# Designing an antibody Fv against a biotin-requiring enzyme

The target is a biotin-requiring enzyme from Bacillaceae: MFQKIHEVSSFEQGKIAEVYVKPLEYVYEWEPLFTIQTENGSLAKVHVGASGIIKDIHVTAGETIKADTVLAVIEDDLKLSGSD

The starting Fv, with VH and VL each numbered sequentially: VH: QVQLPESGPRLVKPSETLSLTCSVSGESSSRFSYLSTWIRQHPGKGLEWIGNILSSGSTHYSPSLKTRLTISIDTSKNQFYLRLNSATAADTAVYYCARHIVYSSSGLMVDFGDVVWGQGTTVTVSS VL: DIVMTQSPLSLPVTPGEPASISCRSSQSVLNSKPTNFLDWYLQKPGQSPQLLIYLNRVRASGVPDRFSGSGSGTYFTLKISRVEAEDVGVYYCMQDLRLPYTFGQGTKVEIK

This is the structural model for those sequences.
């Protein structure tokens, strides 16, 4: 069984502005997880791309992130429907 | 640079299916995913969200339209579609497609507020 | 669904004066504080809607600094510090915390 590890892997660098979720929370597809303040001062919304349970949160508000930083670990909902 | 022309019949008879296509051009490919949305505006009224589809094929529909509504996507053609069955005069509106352009990485989607709207197409449901 | 209610529905203005539009939501659009998932759109006559403000405070690219958002939770205000003739149109608030996304009924801003 694969655990799905989610990371921000890109040219983008930034700072975590807000964290909206906690470990063991169920999230629906497209639910916001964080906001990130980019180097040019814009805020970006980070959404989950699949429903499931938050297994871990690896970042906190105020934390600087780089490419390939793992933000959260989400386990897919293999046996339960999301919001149907 | 990104453009979203809507196309489809502008006149639909009652009880027939309203079908629209949103064709998307000008997007970069490999690191983007999309939330693709249909919105309408009745004559002299405000905006109404119809529904959306994610690149995964996952859909969400307005509760008032859900029983008649299908939204679908063809990622190879960079198009998404609206089908609204059993059309009535109440479905007369300007229909817009819109797309949130997002960074996709490892099951996360990062939205920098990049929303692009089509120009809108008027659909009239009339005998 | 989260219901968005705007006030006023019609707002006649004189160029150079300030203007203010309020938006009330039936549920909080603040997720784990302090960020509010509330957007403002402007639809100019004959045009598609354009994004003005997202996350209640961030101006979209190219939007002048005379536009600002304030408020939190269930009550929000869009302010235009000095209205210009090009600012006429219908303004909508929208919540994007949870699907389905929902719009206010709109506020028509027009020159007196």

Every structure and binding outcome here is computed from a modeled interface, not measured.

## Trial 1

Q: What follows from VH Phe112Tyr in CDR-H3 together with VL Thr35Ile in CDR-L1?

A: Predicted binding is about the same, and the starting design remains the template. The VH ring gains a hydroxyl, while the VL side chain trades one for more hydrocarbon. Neither design can be placed reliably on the target, so no contacts can be assigned.

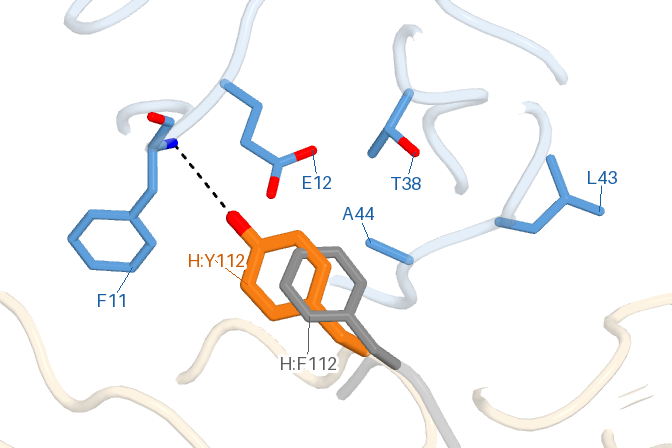
VH Phe112Tyr, old side chain in gray and new in orange, with target Phe11, Glu12, Thr38, Leu43 and Ala44 in blue. Here and below, any dashes link polar atoms that lie close in one sampled model; the discussion ignores those that don't recur across predictions.

## Trial 2

Q: How does VH Val110Leu in CDR-H3 fare with VL Leu99Ile in CDR-L3?

A: The pair ranks worse than the template. Both side chains stay hydrophobic, one growing longer and the other branching nearer the backbone. With the pose uncertain, the cause is unknown.

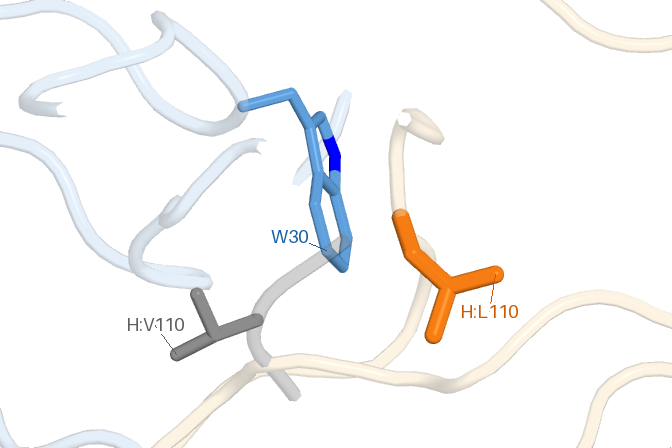
VH Val110Leu with target Trp30, the old binder laid onto the new pose.

## Trial 3

Q: What about VH Phe112Val alone?

A: It is predicted to diminish binding. A small branched side chain replaces an aromatic ring. Since the variant with tyrosine held level, a ring may matter here, though there are no dependable contacts to confirm it.

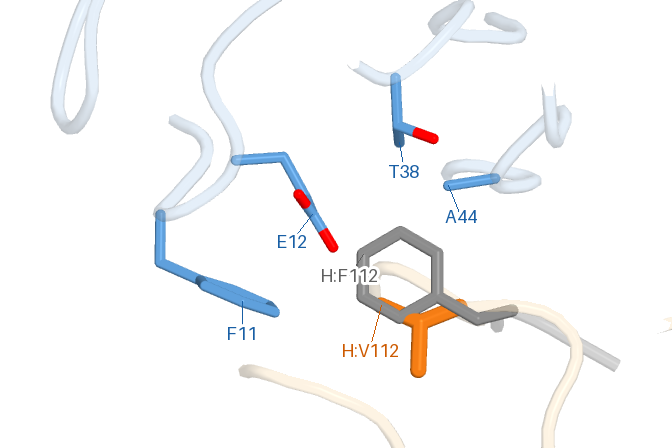
VH Phe112Val with target Phe11, Glu12, Thr38 and Ala44.

## Trial 4

Q: What happens with VL Phe37Val in CDR-L1 and VL Tyr54Arg in the framework?

A: Predicted binding is weaker. Two aromatic rings give way to a smaller hydrophobic group and a positive charge. The pose is still unresolved, and either change could be responsible.

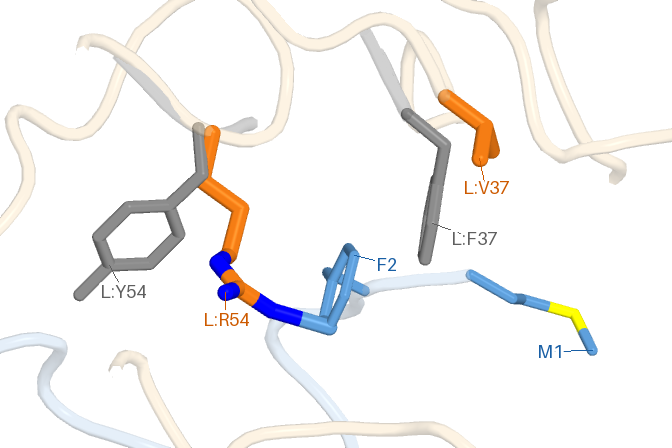
VL Phe37Val and Tyr54Arg with target Met1 and Phe2, the old binder laid onto the new pose.

## Trial 5

Q: And if those positions take VL Phe37Glu and VL Tyr54Gly?

A: This design also ranks worse, again without a trustworthy pose. Position 37 becomes acidic and position 54 loses its side chain. Such different replacements faring alike suggests that at least one original ring is useful.

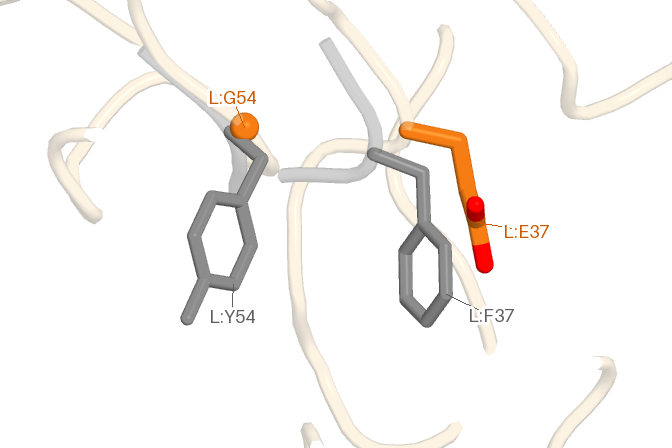
VL Phe37Glu and Tyr54Gly, the old binder laid onto the new pose, with no target residue near enough to draw.

## Trial 6

Q: Within CDR-H3, what do VH Val102Tyr and VH Phe112Gly do together?

A: They are predicted to impair binding. The loop gains a ring at one position and loses one at another. No reliable contacts explain the result, which fits an aromatic preference at 112 but could also reflect the added bulk at 102.

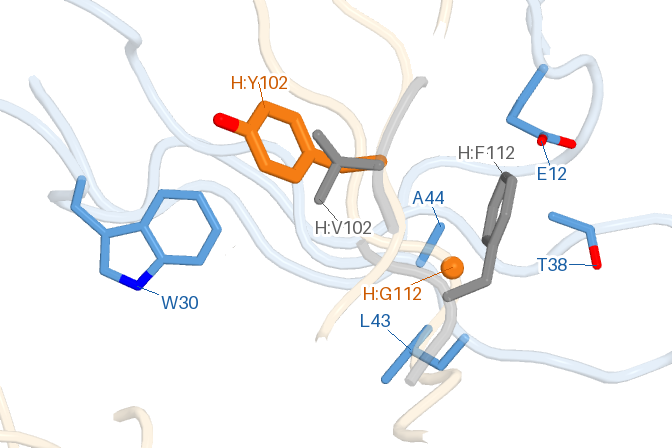
VH Phe112Gly and Val102Tyr with target Glu12, Trp30, Thr38, Leu43 and Ala44.

## Trial 7

Q: What comes of VH Gly107Phe in CDR-H3 with VL Pro34Leu in CDR-L1?

A: The design ranks about level with the template, which stays. Both changes add hydrophobic bulk and alter the backbone's freedom, yet the Fv still has no settled place on the target.

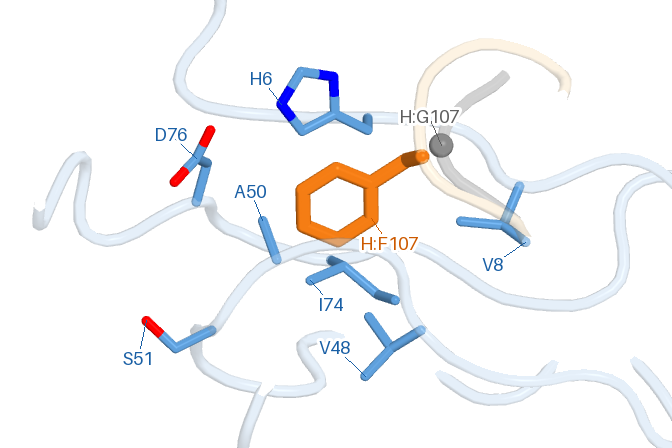
VH Gly107Phe with target residues including His6, Val8, Val48 and Ala50.

## Trial 8

Q: What is the effect of VL Val58Tyr in CDR-L2?

A: The Fv is less likely to bind, by the model. A large ring with a polar tip replaces a compact hydrophobic group. The position may prefer the smaller residue, but the pose is too doubtful to show why.

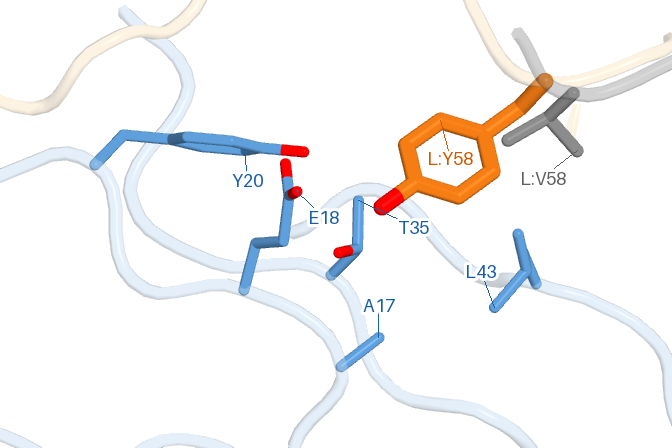
VL Val58Tyr with target Ala17, Glu18, Tyr20, Thr35 and Leu43, the old binder laid onto the new pose.

## Trial 9

Q: How does the design respond to VH Asp111Gln in CDR-H3?

A: It ranks worse. Glutamine is longer than aspartate and uncharged. Either difference could matter, and without a dependable pose they cannot be separated.

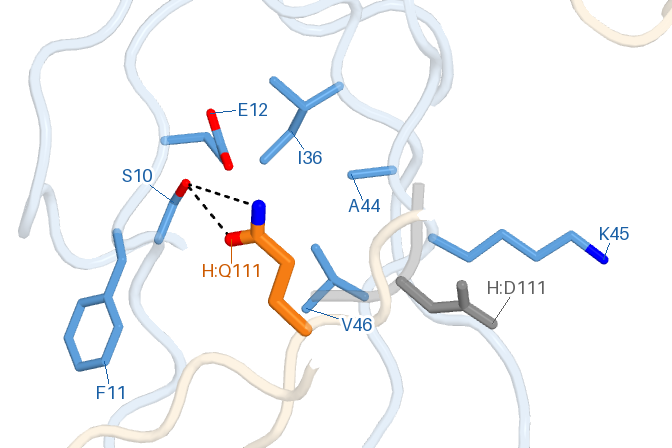
VH Asp111Gln with target residues including Phe11, Glu12, Lys45 and Val46, the old binder laid onto the new pose.

## Trial 10

Q: What does VH Met109Tyr do in the same loop?

A: It is predicted to improve binding, and this design becomes the template. With methionine the pose was uncertain, but now it is well defined. VH Tyr109 lies against target Trp30 and Gly49, and its backbone hydrogen-bonds to that of target His47.

A flat ring plausibly suits this spot, since tryptophan offers a broad surface and glycine lets a neighbor approach the main chain. The hydrogen bond needs no particular side chain, though the ring may help hold it in register.

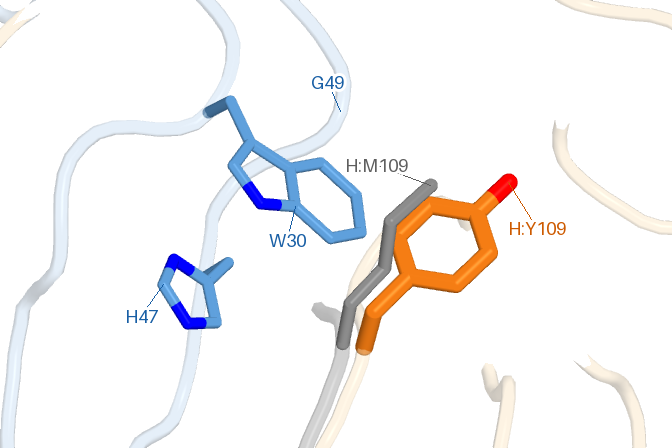
VH Met109Tyr with target Trp30, His47 and Gly49.

## Trial 11

Q: On this template, what follows from VH Asp111Tyr and VL Phe37Leu?

A: Predicted binding is far weaker, and the defined pose is lost. In the template, VH Asp111 pairs its backbone with that of target Lys45, while VL Phe37 rests against target Tyr20, Pro32 and Lys45. Leucine may cover that patch less well than a ring, or tyrosine may disturb the backbone pairing.

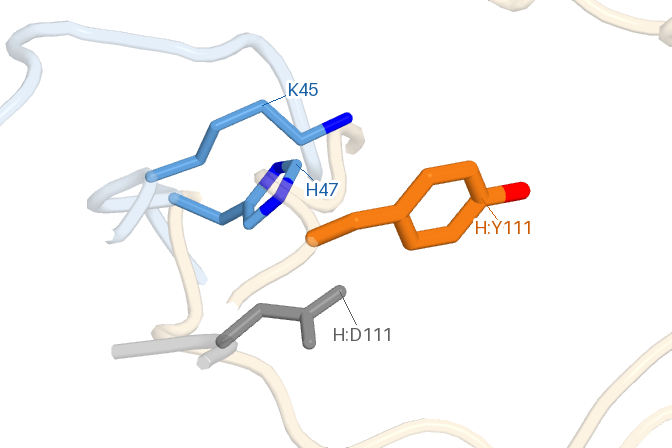
VH Asp111Tyr with target Lys45 and His47, the variant laid onto the earlier design's pose.

## Trial 12

Q: What if VL Phe37Leu comes with VH Asp111Thr instead?

A: The design ranks far worse, and its placement is again uncertain. Threonine is small, so bulk at 111 cannot explain both results. The two variants share the loss of the VL ring and of the VH negative charge, both at residues touching target Lys45. Either loss, or both, may be to blame.

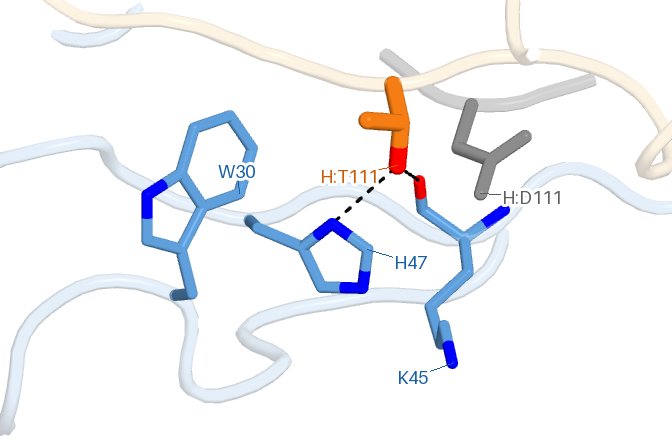
VH Asp111Thr with target Trp30, Lys45 and His47.

## Trial 13

Q: How does VH Gly107Leu fare alongside VL Asn36Lys in CDR-L1?

A: The pair is predicted to boost binding, and both changes enter the template. Glycine offered only a main-chain hydrogen bond to target Gly49. Leucine keeps it and adds packing against target His6, Val8 and Ala50. VL position 36 makes no lasting target contact as either residue.

Elsewhere, VH Ser105 now meets target Phe11 and VL Leu55 meets target Thr35, while VL Lys33 leaves target Val19. Leucine covering a largely nonpolar patch is a plausible explanation, but it is not tested alone. Nor is bulk a guarantee: phenylalanine here, on the earlier template and with another partner change, brought no gain.

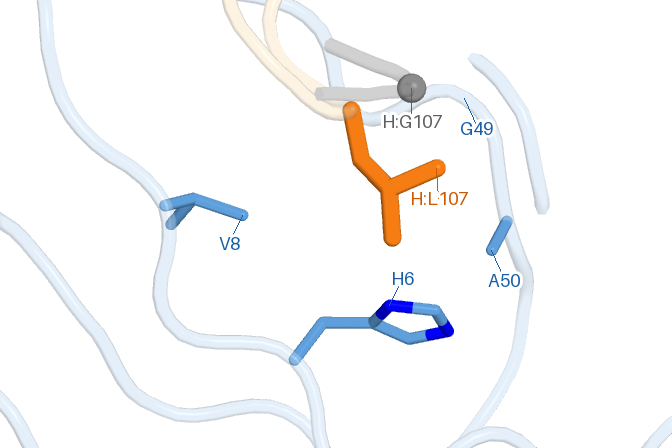
VH Gly107Leu with target His6, Val8, Gly49 and Ala50.

## Trial 14

Q: What happens with VH Leu54Gly in CDR-H2 and VH Leu107Pro?

A: By the model, the Fv is far less likely to bind, and it has no reliable pose. Glycine removes the side chain that leaned on target Trp30. Proline has less reach than leucine toward target His6, Val8 and Ala50. It also restricts the backbone and lacks an amide hydrogen, which could upset the pairing with target Gly49. The share due to each change is unknown.

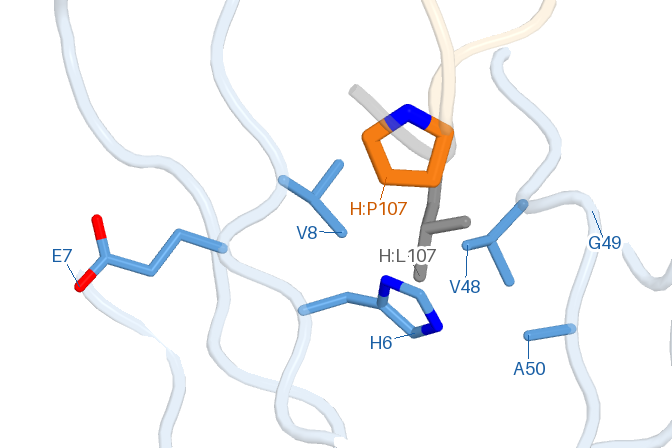
VH Leu107Pro with target His6, Glu7, Val8, Val48, Gly49 and Ala50.

## Trial 15

Q: What do VH Tyr103Arg and VH Leu108Met do in CDR-H3?

A: Predicted binding is stronger, and both are carried forward. Tyrosine simply lay against target Glu12, whereas arginine forms a salt bridge with it and also touches target Phe11. Methionine keeps leucine's contacts with target Val8, Val46 and Leu71 and extends to Ser10 and Phe11. Charge pairing and a longer, more flexible hydrophobic chain could each contribute.

Beyond these positions, VH Ser58 gains a hydrogen bond to target Glu29, and VH Val110 reaches target Phe11. VH Leu107 gains packing with target Gly49 but loses Val8, and VH His60 parts from target Trp30.

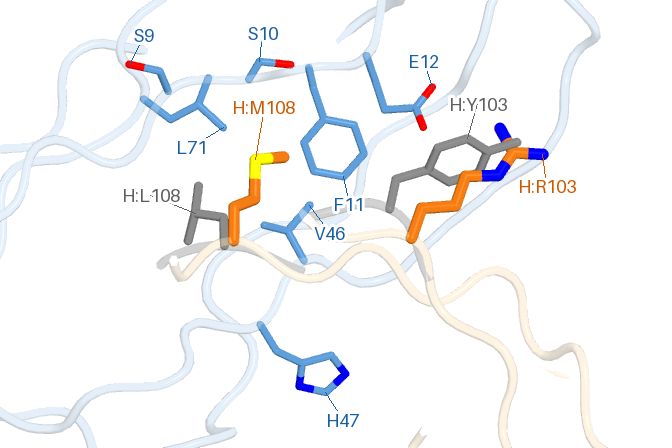
VH Leu108Met and Tyr103Arg with target residues including Ser10, Phe11, Glu12, Val46 and Leu71.

## Trial 16

Q: What comes of VL Ser32Asp in CDR-L1 with VL Leu97Tyr in CDR-L3?

A: Predicted binding is essentially unchanged, so the template stays. The serine only grazed target Tyr20 and the leucine only brushed target Pro32. Neither replacement holds a steady contact, which suggests that these positions are peripheral.

Shifts elsewhere may offset one another. For example, VH Tyr109 gains packing with target His47 and VL Pro34 with target Glu18, while VH Met108 loses target Val8 and VH Ser58 loses its hydrogen bond to target Ser81.

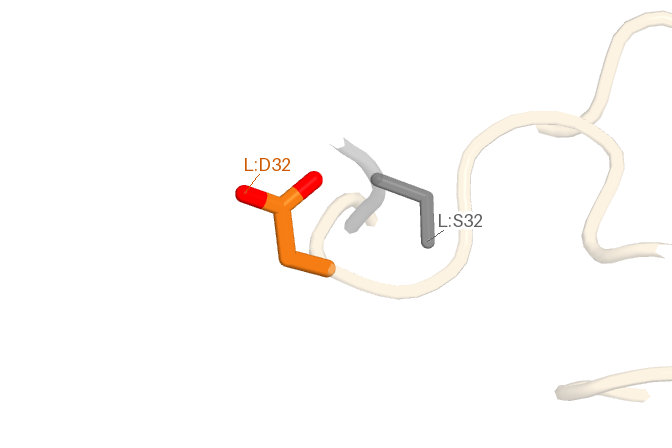
VL Ser32Asp, the old binder laid onto the new pose, with no target residue near enough to draw.

## What the target wants

The best design comes from trial 15 and ranks far better than the start. It carries VH Tyr103Arg, Gly107Leu, Leu108Met and Met109Tyr, plus VL Asn36Lys.

Its sequence is: VH: QVQLPESGPRLVKPSETLSLTCSVSGESSSRFSYLSTWIRQHPGKGLEWIGNILSSGSTHYSPSLKTRLTISIDTSKNQFYLRLNSATAADTAVYYCARHIVRSSSLMYVDFGDVVWGQGTTVTVSS VL: DIVMTQSPLSLPVTPGEPASISCRSSQSVLNSKPTKFLDWYLQKPGQSPQLLIYLNRVRASGVPDRFSGSGSGTYFTLKISRVEAEDVGVYYCMQDLRLPYTFGQGTKVEIK

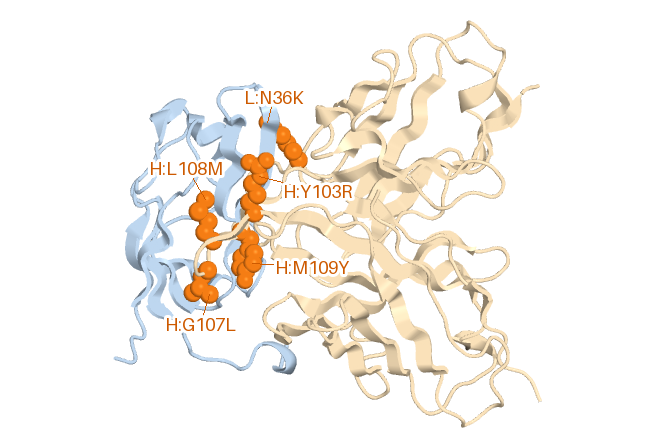
The whole final complex, target in pale blue and binder in pale orange, with side chains that differ from the start as orange spheres.

The predictions favor a CDR-H3 that runs along the target's backbone, with VH 107, 109 and 111 hydrogen-bonding to target Gly49, His47 and Lys45. The clearest side-chain preference is tyrosine at VH 109, against target Trp30, the only gain traced to a single change. Paired changes support leucine at VH 107 beside target His6, methionine at VH 108 among target Val8, Phe11, Val46 and Leu71, and arginine at VH 103 opposite target Glu12. A ring appears preferred at VH 112, which meets target Thr38, Ser42 and Ala44 in the final model.

Around that loop, VH Leu35 and Leu54 also cover target Trp30, and VH Ser58 and His60 hydrogen-bond to target Glu29. VL Phe37 spans target Tyr20, Pro32, Thr35 and Lys45, while VL Leu55 and Val58 meet target Leu43. Complementary charges pair VL Asp96 with target Lys45 and VL Arg98 with target Glu31. VL Lys36 likewise pairs with target Glu18, a bridge not seen when the lysine first arrived.

The predictions argue against valine at VH 112, tyrosine at VL 58 and replacing VH Asp111. With less certainty, because the changes came in pairs, they also favor avoiding proline at VH 107 and keeping VH Leu54, VH Val110 and the aromatic rings at VL 37 and 54.